The starting design is an 81-residue helical minibinder directed at a bacterial rubrerythrin diiron-binding domain-containing protein. All structures and outcomes described here come from computational prediction and may not reflect real binding.

Target sequence: MDGKEVLYMLAEHEKVIGDFYRALSRCFPDRRQFWERIADEEYVHRDAVLSLLEPLENGAIRFTGRFNKTAITTSLNFVKARTAAAEAGTIQQAEAFATAASIEASLLERMGFDAFAGDADELQRVKDKLLRETRLHHTMIVTEKDRANMK

Starting binder sequence: SRRRARRAERRFDRALRRLEREGILTPEEVEEIRRRVARIAPELERELEGVEGDDENADAVAAAILFPILMIFLWAAGRNR

The predicted pose of the binder on its target:
């Protein structure tokens, strides 16, 4: 895969995660705003990743060759399967929280967007945004799960 | 819920063995994943105690809890190969 293909695949990963959270907002109307907010932020993450296309094409950043297609494909398949379960109405709330926390924990293991390197401020800003907001999403999901369990 | 946790751990271990046979995970990576799963076994039991419904729902929750452990090693495998 070349760097452009990798960038699109990383962006698609964020979009697919957003789609999962959007499906959860429809399944759990008492938490609609909670899931919709996180979904919207994943779409912002997709757009942030896509914003790196121009600096990649003009040489301000470069593909390092560090990309795990098996890991991203495994994650895409997992998330798509959970989205299908949500759309079919077969996902329970406990599974939804566990799945969401798992997705965010897995994103944290993507290790700071190692696929690209360069001195461009845009790259560092995207890396920092994704890391910070993924940590926040994980915390939000775990906190909301704990609140739901207290009932 | 101990029964549910042990069932989930067996299913997860079968998946690990398949990934090892396919060359996706090394034997060393499989052993480290097993160690991490063992460390979270009490938490897995607690999470499954609150799960309503049948064994299929419990299996889905358990799979979701165990998934990030697998992903740690899949992400790492791409860097070392």
């Amino acid at each position: 895969m070349d760097g452009k293909e990798v960038l699109y695949m990383l962006a698609e990963h964020e979009k697919v995660i957003g789609d999962f959270y959007r499906a959860l907002s429809r399944c759990f109307p008492d938490r609609r705003q909670f899931w919709e907010r996180i979904a919207d932020e994943e779409y912002v993450h997709r757009d942030a990743v896509l914003s790196l296309l121009e600096p990649l094409e003009n040489g301000a950043i470069r593909f390092t060759g560090r990309f795990n297609k098996t890991a991203i494909t495994t994650s895409l398949n997992f998330v798509k399967a959970r989205t299908a379960a949500a759309e079919a109405g077969t996902i329970q709330q406990a599974e939804a929280f566990a799945t969401a926390a798992s997705i965010e924990a897995s994103l944290l293991e993507r290790m700071g967007f190692d696929a690209f390197a360069g001195d461009a401020d845009e790259l560092q800003r995207v890396k920092d945004k994704l890391l910070r907001e993924t940590r926040l999403h994980h915390t939000m999901i775990v906190t909301e799960k704990d609140r739901a369990n207290m009932k | 819920s101990r029964r549910r946790a042990r069932r989930a751990e067996r299913r997860f271990d079968r998946a690990l063995r398949r990934l090892e046979r396919e060359g996706i995970l090394t034997p060393e990576e499989v052993e480290e994943i097993r160690r991490r799963v063992a460390r979270i076994a009490p938490e897995l039991e607690r999470e499954l105690e609150g799960v309503e419904g049948d064994d299929e729902n419990a299996d889905a929750v358990a799979a979701a809890i165990l998934f990030p452990i697998l992903m740690i090693f899949l992400w790492a495998a791409g860097r070392n190969r």

The binder lays its third helix against a largely helical face of the target. At one end, binder Asn57, Ala60 and Val61 meet target Gln92, Ala94 and Glu95. In the middle, binder Ala64 and Pro68 lie against target Ser102, and binder Phe67 meets target Phe78. Further along, binder Met71, Ile72, Leu74 and Trp75 cover the region around target Ala71, Ser106 and Glu109. Salt bridges join binder Glu47 to target Lys145 and binder Arg79 to target Asp114. Every replacement below is made in the binder, on the running best, which is initially this design.

## Candidate 1

Were the binder to take on E47I, V61I, W75F and R79G, the predicted result would be a large loss of binding. No reliable bound structure emerges. The replacements remove the charges behind the salt bridges to target Lys145 and Asp114, enlarge the side chain facing target Ala94, and delete the indole of binder Trp75, which hydrogen-bonds to target Ser106. Their individual effects cannot be separated.

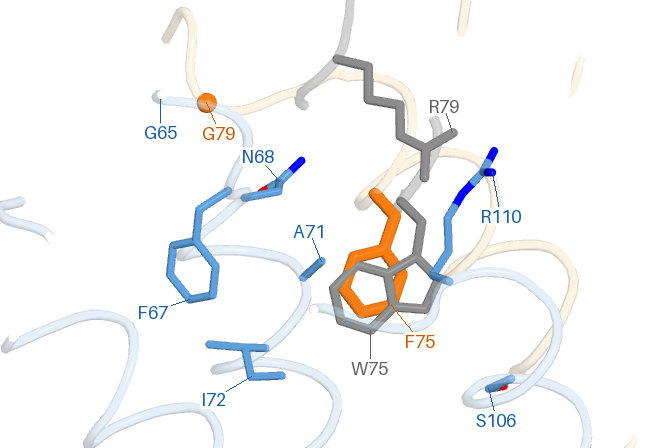
W75F and R79G near target Ala71, Ile72, Ser106 and Arg110, with old side chains in gray, new ones in orange and target residues in blue. Dashes in these pictures mark polar contacts in a single prediction; some don't hold up in repeat predictions, and the text doesn't count them.

## Candidate 2

The computed outcome of M71Y is a large loss of binding to the target. Binder Met71 rests against target Ala71 and Ser106, whereas the tyrosine variant cannot be placed with confidence. A flexible, unbranched side chain probably fits this space more easily than a rigid ring.

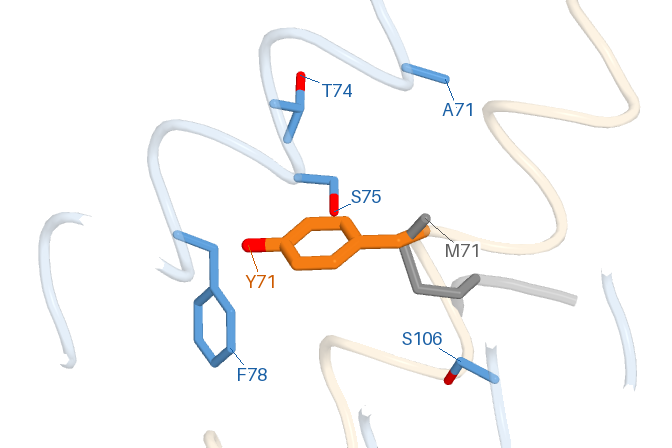
M71Y among target Ala71, Thr74, Ser75 and Ser106.

## Candidate 3

The F67D variant's predicted affinity for the target falls sharply. Binder Phe67 normally lies against target Phe78, and with aspartate the complex is no longer well defined. The likely cost is that of trading an aromatic contact for a short, charged group that is hard to bury.

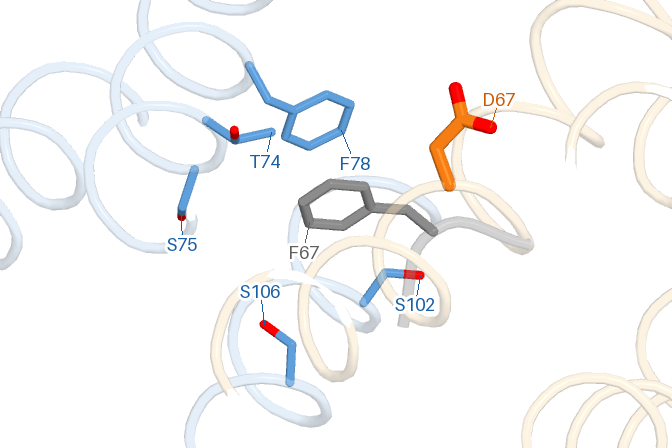
F67D beside target Thr74, Ser75 and Phe78.

## Candidate 4

The A64Y variant's affinity is estimated to be far lower than that of the running best. Binder Ala64 sits close to target Ala98 and Thr99, with its backbone hydrogen-bonded to target Ser102. The variant has no dependable binding mode, which suggests that this close approach leaves little room for tyrosine.

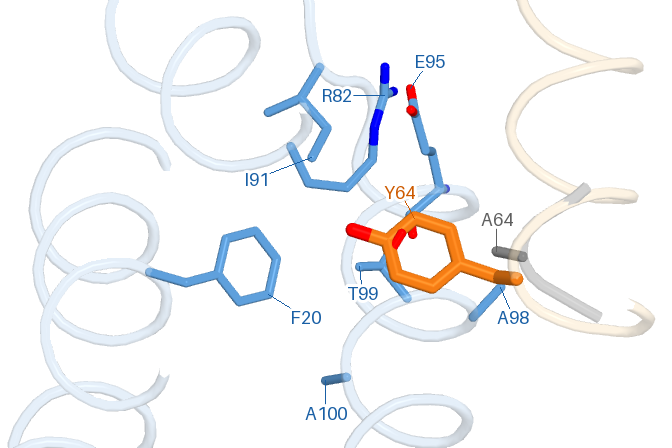
A64Y, with the variant laid onto the earlier design's pose, near target Arg82, Glu95, Ala98 and Thr99.

## Candidate 5

Introducing P68V, L74Y and R79Y would be expected to weaken binding greatly. Before the change, binder Pro68 touches target Ser102, binder Leu74 covers target Ala71 and Thr74, and binder Arg79 pairs with target Asp114. Afterwards the binder's position is uncertain. Added bulk and the missing charge are both plausible causes, but neither is tested alone.

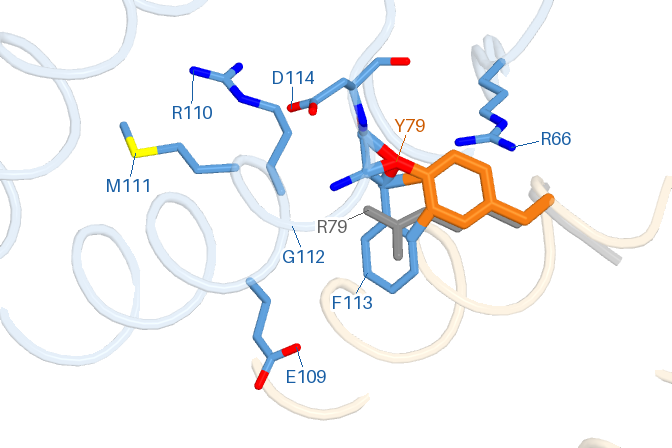
R79Y near target Arg66, Phe113 and Asp114.

## Candidate 6

The predicted outcome of N57S is a gain in binding to the target. Binder Asn57, early in the third helix, merely rests against target Gln92, while serine forms a hydrogen bond to it. The shorter side chain appears to bring a polar group to a suitable distance from the glutamine. This candidate becomes the running best.

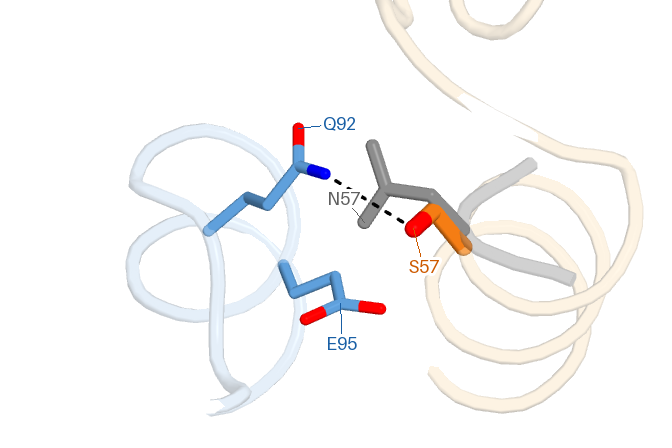
N57S beside target Gln92 and Glu95.

## Candidate 7

With W75V, G78V and R79L, modelled affinity for the target drops steeply. In the running best, binder Trp75 spans target Ala71, Ile72, Glu109, Arg110 and Phe113, and binder Gly78 grazes the target loop from Arg66 to Asn68. Binder Arg79 now touches target Phe113 and hydrogen-bonds to the backbone of target Gly112. The variant yields no trustworthy complex. Valine could hardly cover the tryptophan's footprint and might crowd the loop where glycine was, although neither effect is isolated.

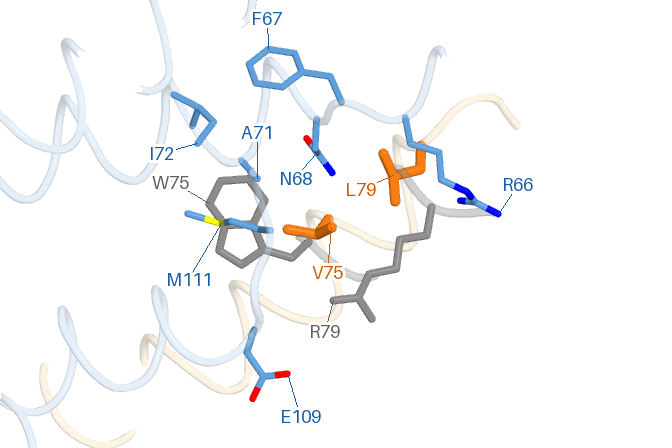
W75V and R79L near target Arg66, Ala71, Ile72 and Glu109.

## Candidate 8

The affinity of the variant carrying R18E, E52K, I72K and R79L is estimated to be higher than that of the running best. Binder Lys72 keeps the isoleucine's contact with target Glu109 and adds a salt bridge, as lysine offers both a hydrocarbon stem and a charged tip. Binder Leu79 gives up the hydrogen bond to target Gly112 but lies against target Arg66 and Phe113.

Binder residue 52, in a loop, goes from brushing target Gln92 to making a backbone hydrogen bond with it. Residue 18, in the binder's first helix, has no persistent contact before or after. New hydrogen bonds also link the backbones of binder Ala60 and Ala77 to target Arg82 and Asn68, respectively. The credit belongs to the set, though R79L is evidently tolerable here and so is unlikely to explain candidate 7 alone. All four replacements are carried forward.

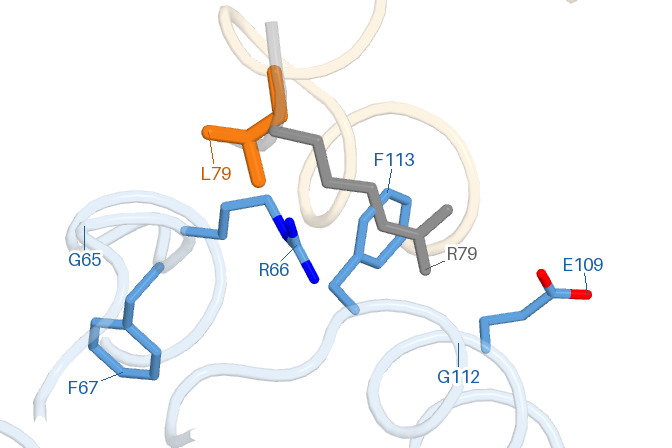
R79L near target Arg66, Gly112 and Phe113.

## Candidate 9

If the binder acquired V61Y, F67Y, P68E and L79K, the modelled result would be much weaker binding. Binder Tyr67 and Glu68 gain hydrogen bonds to target Ser75 and Ser102, respectively. However, binder residue 61 exchanges target Glu95 for Ala98, and residue 79 leaves target Arg66 and Phe113 for Gly112. The salt bridge to target Lys145 disappears, as do the hydrogen bonds from binder Ser57 to target Gln92 and from binder Ala60 to target Arg82. The new polar contacts seem to come at the expense of the wider fit.

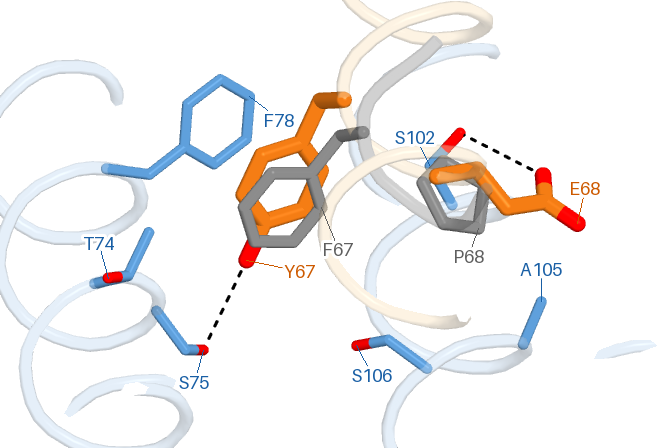
F67Y and P68E near target Ser75, Phe78, Ser102 and Ala105.

## Candidate 10

The expected outcome of K72R, W75F, L79R and N80S is a large loss of binding. Binder Arg72 still touches target Glu109, but without the salt bridge. Binder Phe75 retains target Ala71, Ile72 and Arg110, yet loses the tryptophan's hydrogen bonds to target Ser106 and its contacts with target His13, Glu109 and Phe113. Binder Arg79 hydrogen-bonds to the backbone of target Glu109 instead of covering target Arg66 and Phe113. Binder residues 76 and 80 also lose touch with that phenylalanine, and contacts with target Arg82 and Ala94 lapse. Uncovering target Phe113 may account for part of the decline.

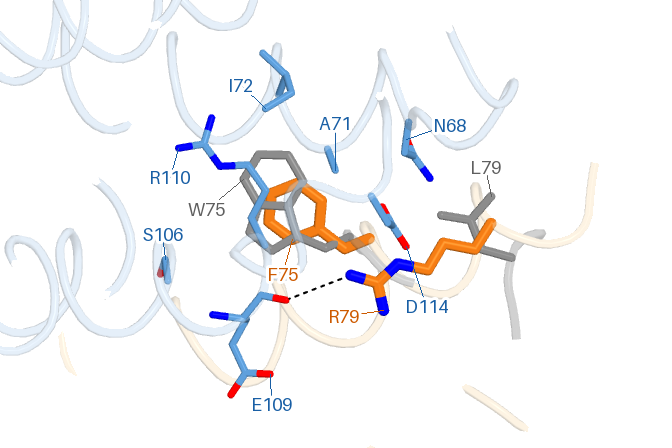
W75F and L79R near target Ala71, Ile72, Glu109 and Arg110.

## Candidate 11

With L19F, I24V and M71Q, predicted affinity for the target increases. Binder Phe19 reaches from the first helix to target Thr70, which leucine did not steadily touch, and binder Val24 preserves the loop's contact with the same threonine. Binder Gln71 stays against target Ser106 and replaces methionine's packing against target Ala71 and Thr74 with a hydrogen bond to the Ala71 backbone. Glutamine is similar to methionine in reach and flexibility, but carries an amide donor.

Nearby, binder Phe67 extends to target Thr74 and Ser106. Binder Trp75 gains target Phe67 while losing target His13 and its hydrogen bonds to target Ser106, so those bonds appear dispensable. The three replacements pass into the running best together, with their separate contributions unknown.

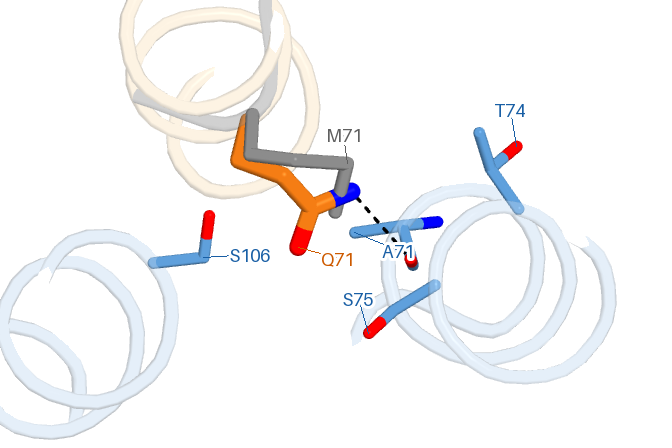
M71Q among target Ala71, Thr74, Ser75 and Ser106.

## Candidate 12

The variant with E47M, A60S, Q71E and L79F is estimated to have much lower affinity than the running best. Binder Met47, in the second helix, cannot keep the salt bridge to target Lys145. Binder Glu71 touches target Ala71 and Ser106 but loses the backbone hydrogen bond, consistent with a carboxylate being unable to donate one. Binder Phe79 holds target Arg66 and Phe113 but not Phe67. Binder Ser60 adds a side-chain hydrogen bond to target Arg82, which apparently does not compensate.

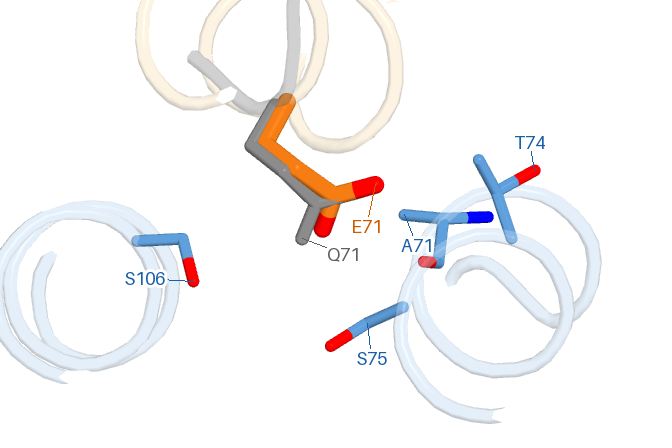
Q71E near target Ala71, Ser75 and Ser106.

## Candidate 13

Adopting A64H, P68H, G78S and N80V would be expected to impair binding severely. Binder Ala64 and Pro68 fit against target Ala98, Ser102 and Ala105, while binder Gly78 and Asn80 make little or no contact. No convincing complex is obtained for the variant. Crowding by the histidines is a reasonable inference, though all four replacements share the result.

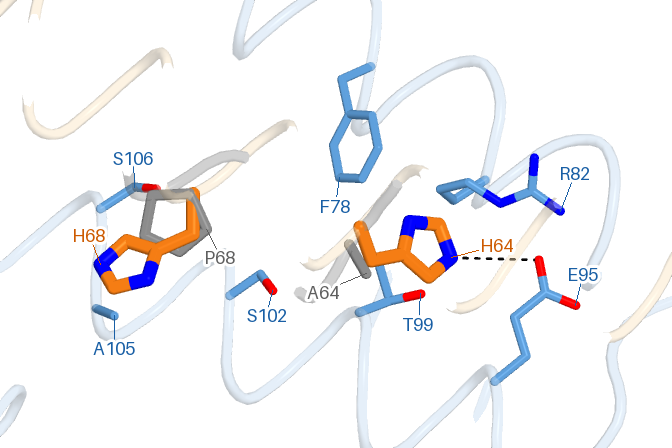
A64H and P68H near target Phe78, Thr99, Ser102 and Ala105.

## Candidate 14

The modelled outcome of E47Q, A64F, F67D and L74A is a large loss of binding, and the bound arrangement is unresolved. The set neutralizes the partner of target Lys145, places a ring beside target Ala98, and removes the aromatic cover of target Phe78. It also shortens the leucine lying over target Ala71 and Thr74. F67D was strongly disfavored alone in candidate 3 and could be sufficient here.

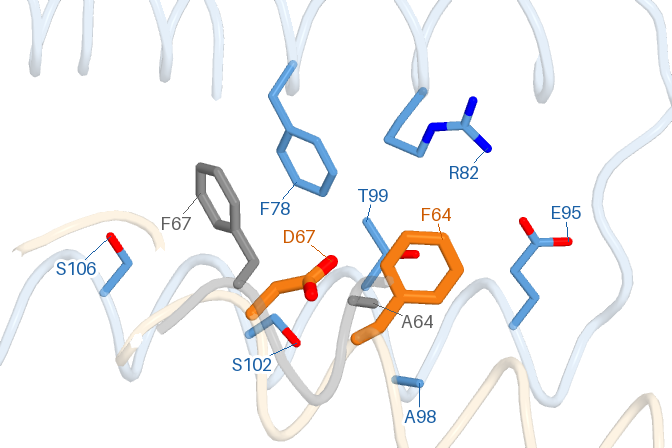
A64F and F67D near target Phe78, Ala98, Ser102 and Ser106.

## Candidate 15

The L70F variant's computed affinity for the target decreases markedly. Binder Leu70 only skims target Thr74, and phenylalanine makes fuller contact with it. Yet binder Phe67 loses target Ser106, and binder Lys72 loses its salt bridge to target Glu109. The ring may shift the third helix, although these modest changes do not fully explain so large a decline.

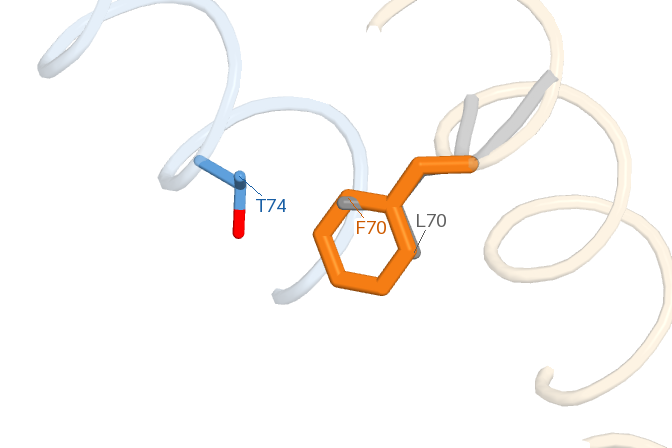
L70F beside target Thr74.

## Candidate 16

The affinity of A64Y, now made in the current background, is estimated to be far below that of the running best. This time a bound structure is obtained. Binder Tyr64 keeps alanine's contacts with target Ala98 and Ser102, adds target Phe78, Glu95 and Thr99, and hydrogen-bonds to target Arg82. Meanwhile, binder Ala60 loses both target Arg82 and Glu95, and the salt bridge to target Lys145 breaks. The ring seems to be accommodated only by displacing its neighbors, in keeping with the poor showing of every bulky residue tried here.

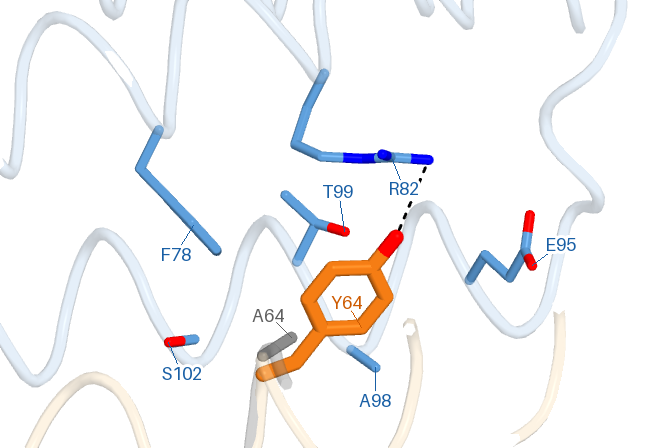
A64Y among target Phe78, Arg82, Glu95, Ala98 and Ser102.

## Final design and the target's preferences

The best design overall is candidate 11, which carries R18E, L19F, I24V, E52K, N57S, M71Q, I72K and R79L. Its interface is confidently modelled, and its predicted binding is far better than that of the starting design.

Final binder sequence: SRRRARRAERRFDRALREFEREGVLTPEEVEEIRRRVARIAPELERELEGVKGDDESADAVAAAILFPILQKFLWAAGLNR

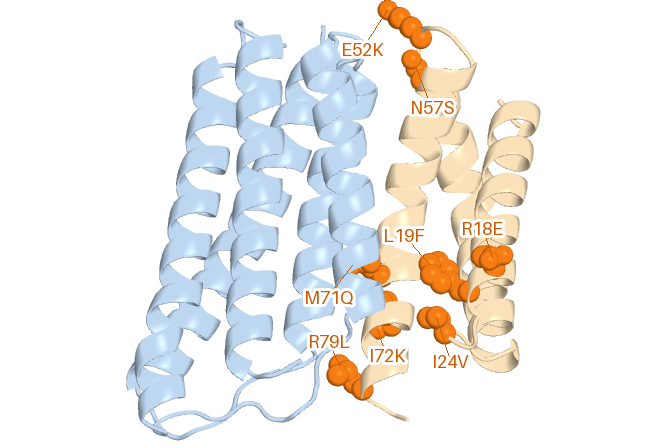
The whole final complex, with the target in pale blue, the binder in pale orange and the side chains that differ from the start as orange spheres.

The predictions favor a third helix that lies close to the target. The clearest evidence, from single replacements, supports a small alanine at binder position 64, facing target Ala98 and Ser102, and phenylalanine at 67, against target Phe78. It also supports leucine over phenylalanine at 70 and a flexible chain over tyrosine at 71. Serine at 57 is favored over asparagine, although its bond to target Gln92 is not among the final design's main contacts.

Other preferences rest on combined replacements and are less certain. Compact residues at binder positions 60, 61 and 68 suit the target helix from Ala94 to Ala105. Binder Leu74, Trp75 and Leu79 supply broad nonpolar cover from target Ala71 to Phe113, while binder Phe19 and Val24 meet target Thr70. The favored polar pairings are binder Gln71 with the backbone of target Ala71, binder Lys72 with target Glu109, and binder Glu47 with target Lys145.

The predictions disfavor rings at binder positions 64, 70 and 71, aspartate at 67 and, more tentatively, anything smaller than tryptophan at 75. They also argue against gaining a local contact at the cost of established ones elsewhere in the interface.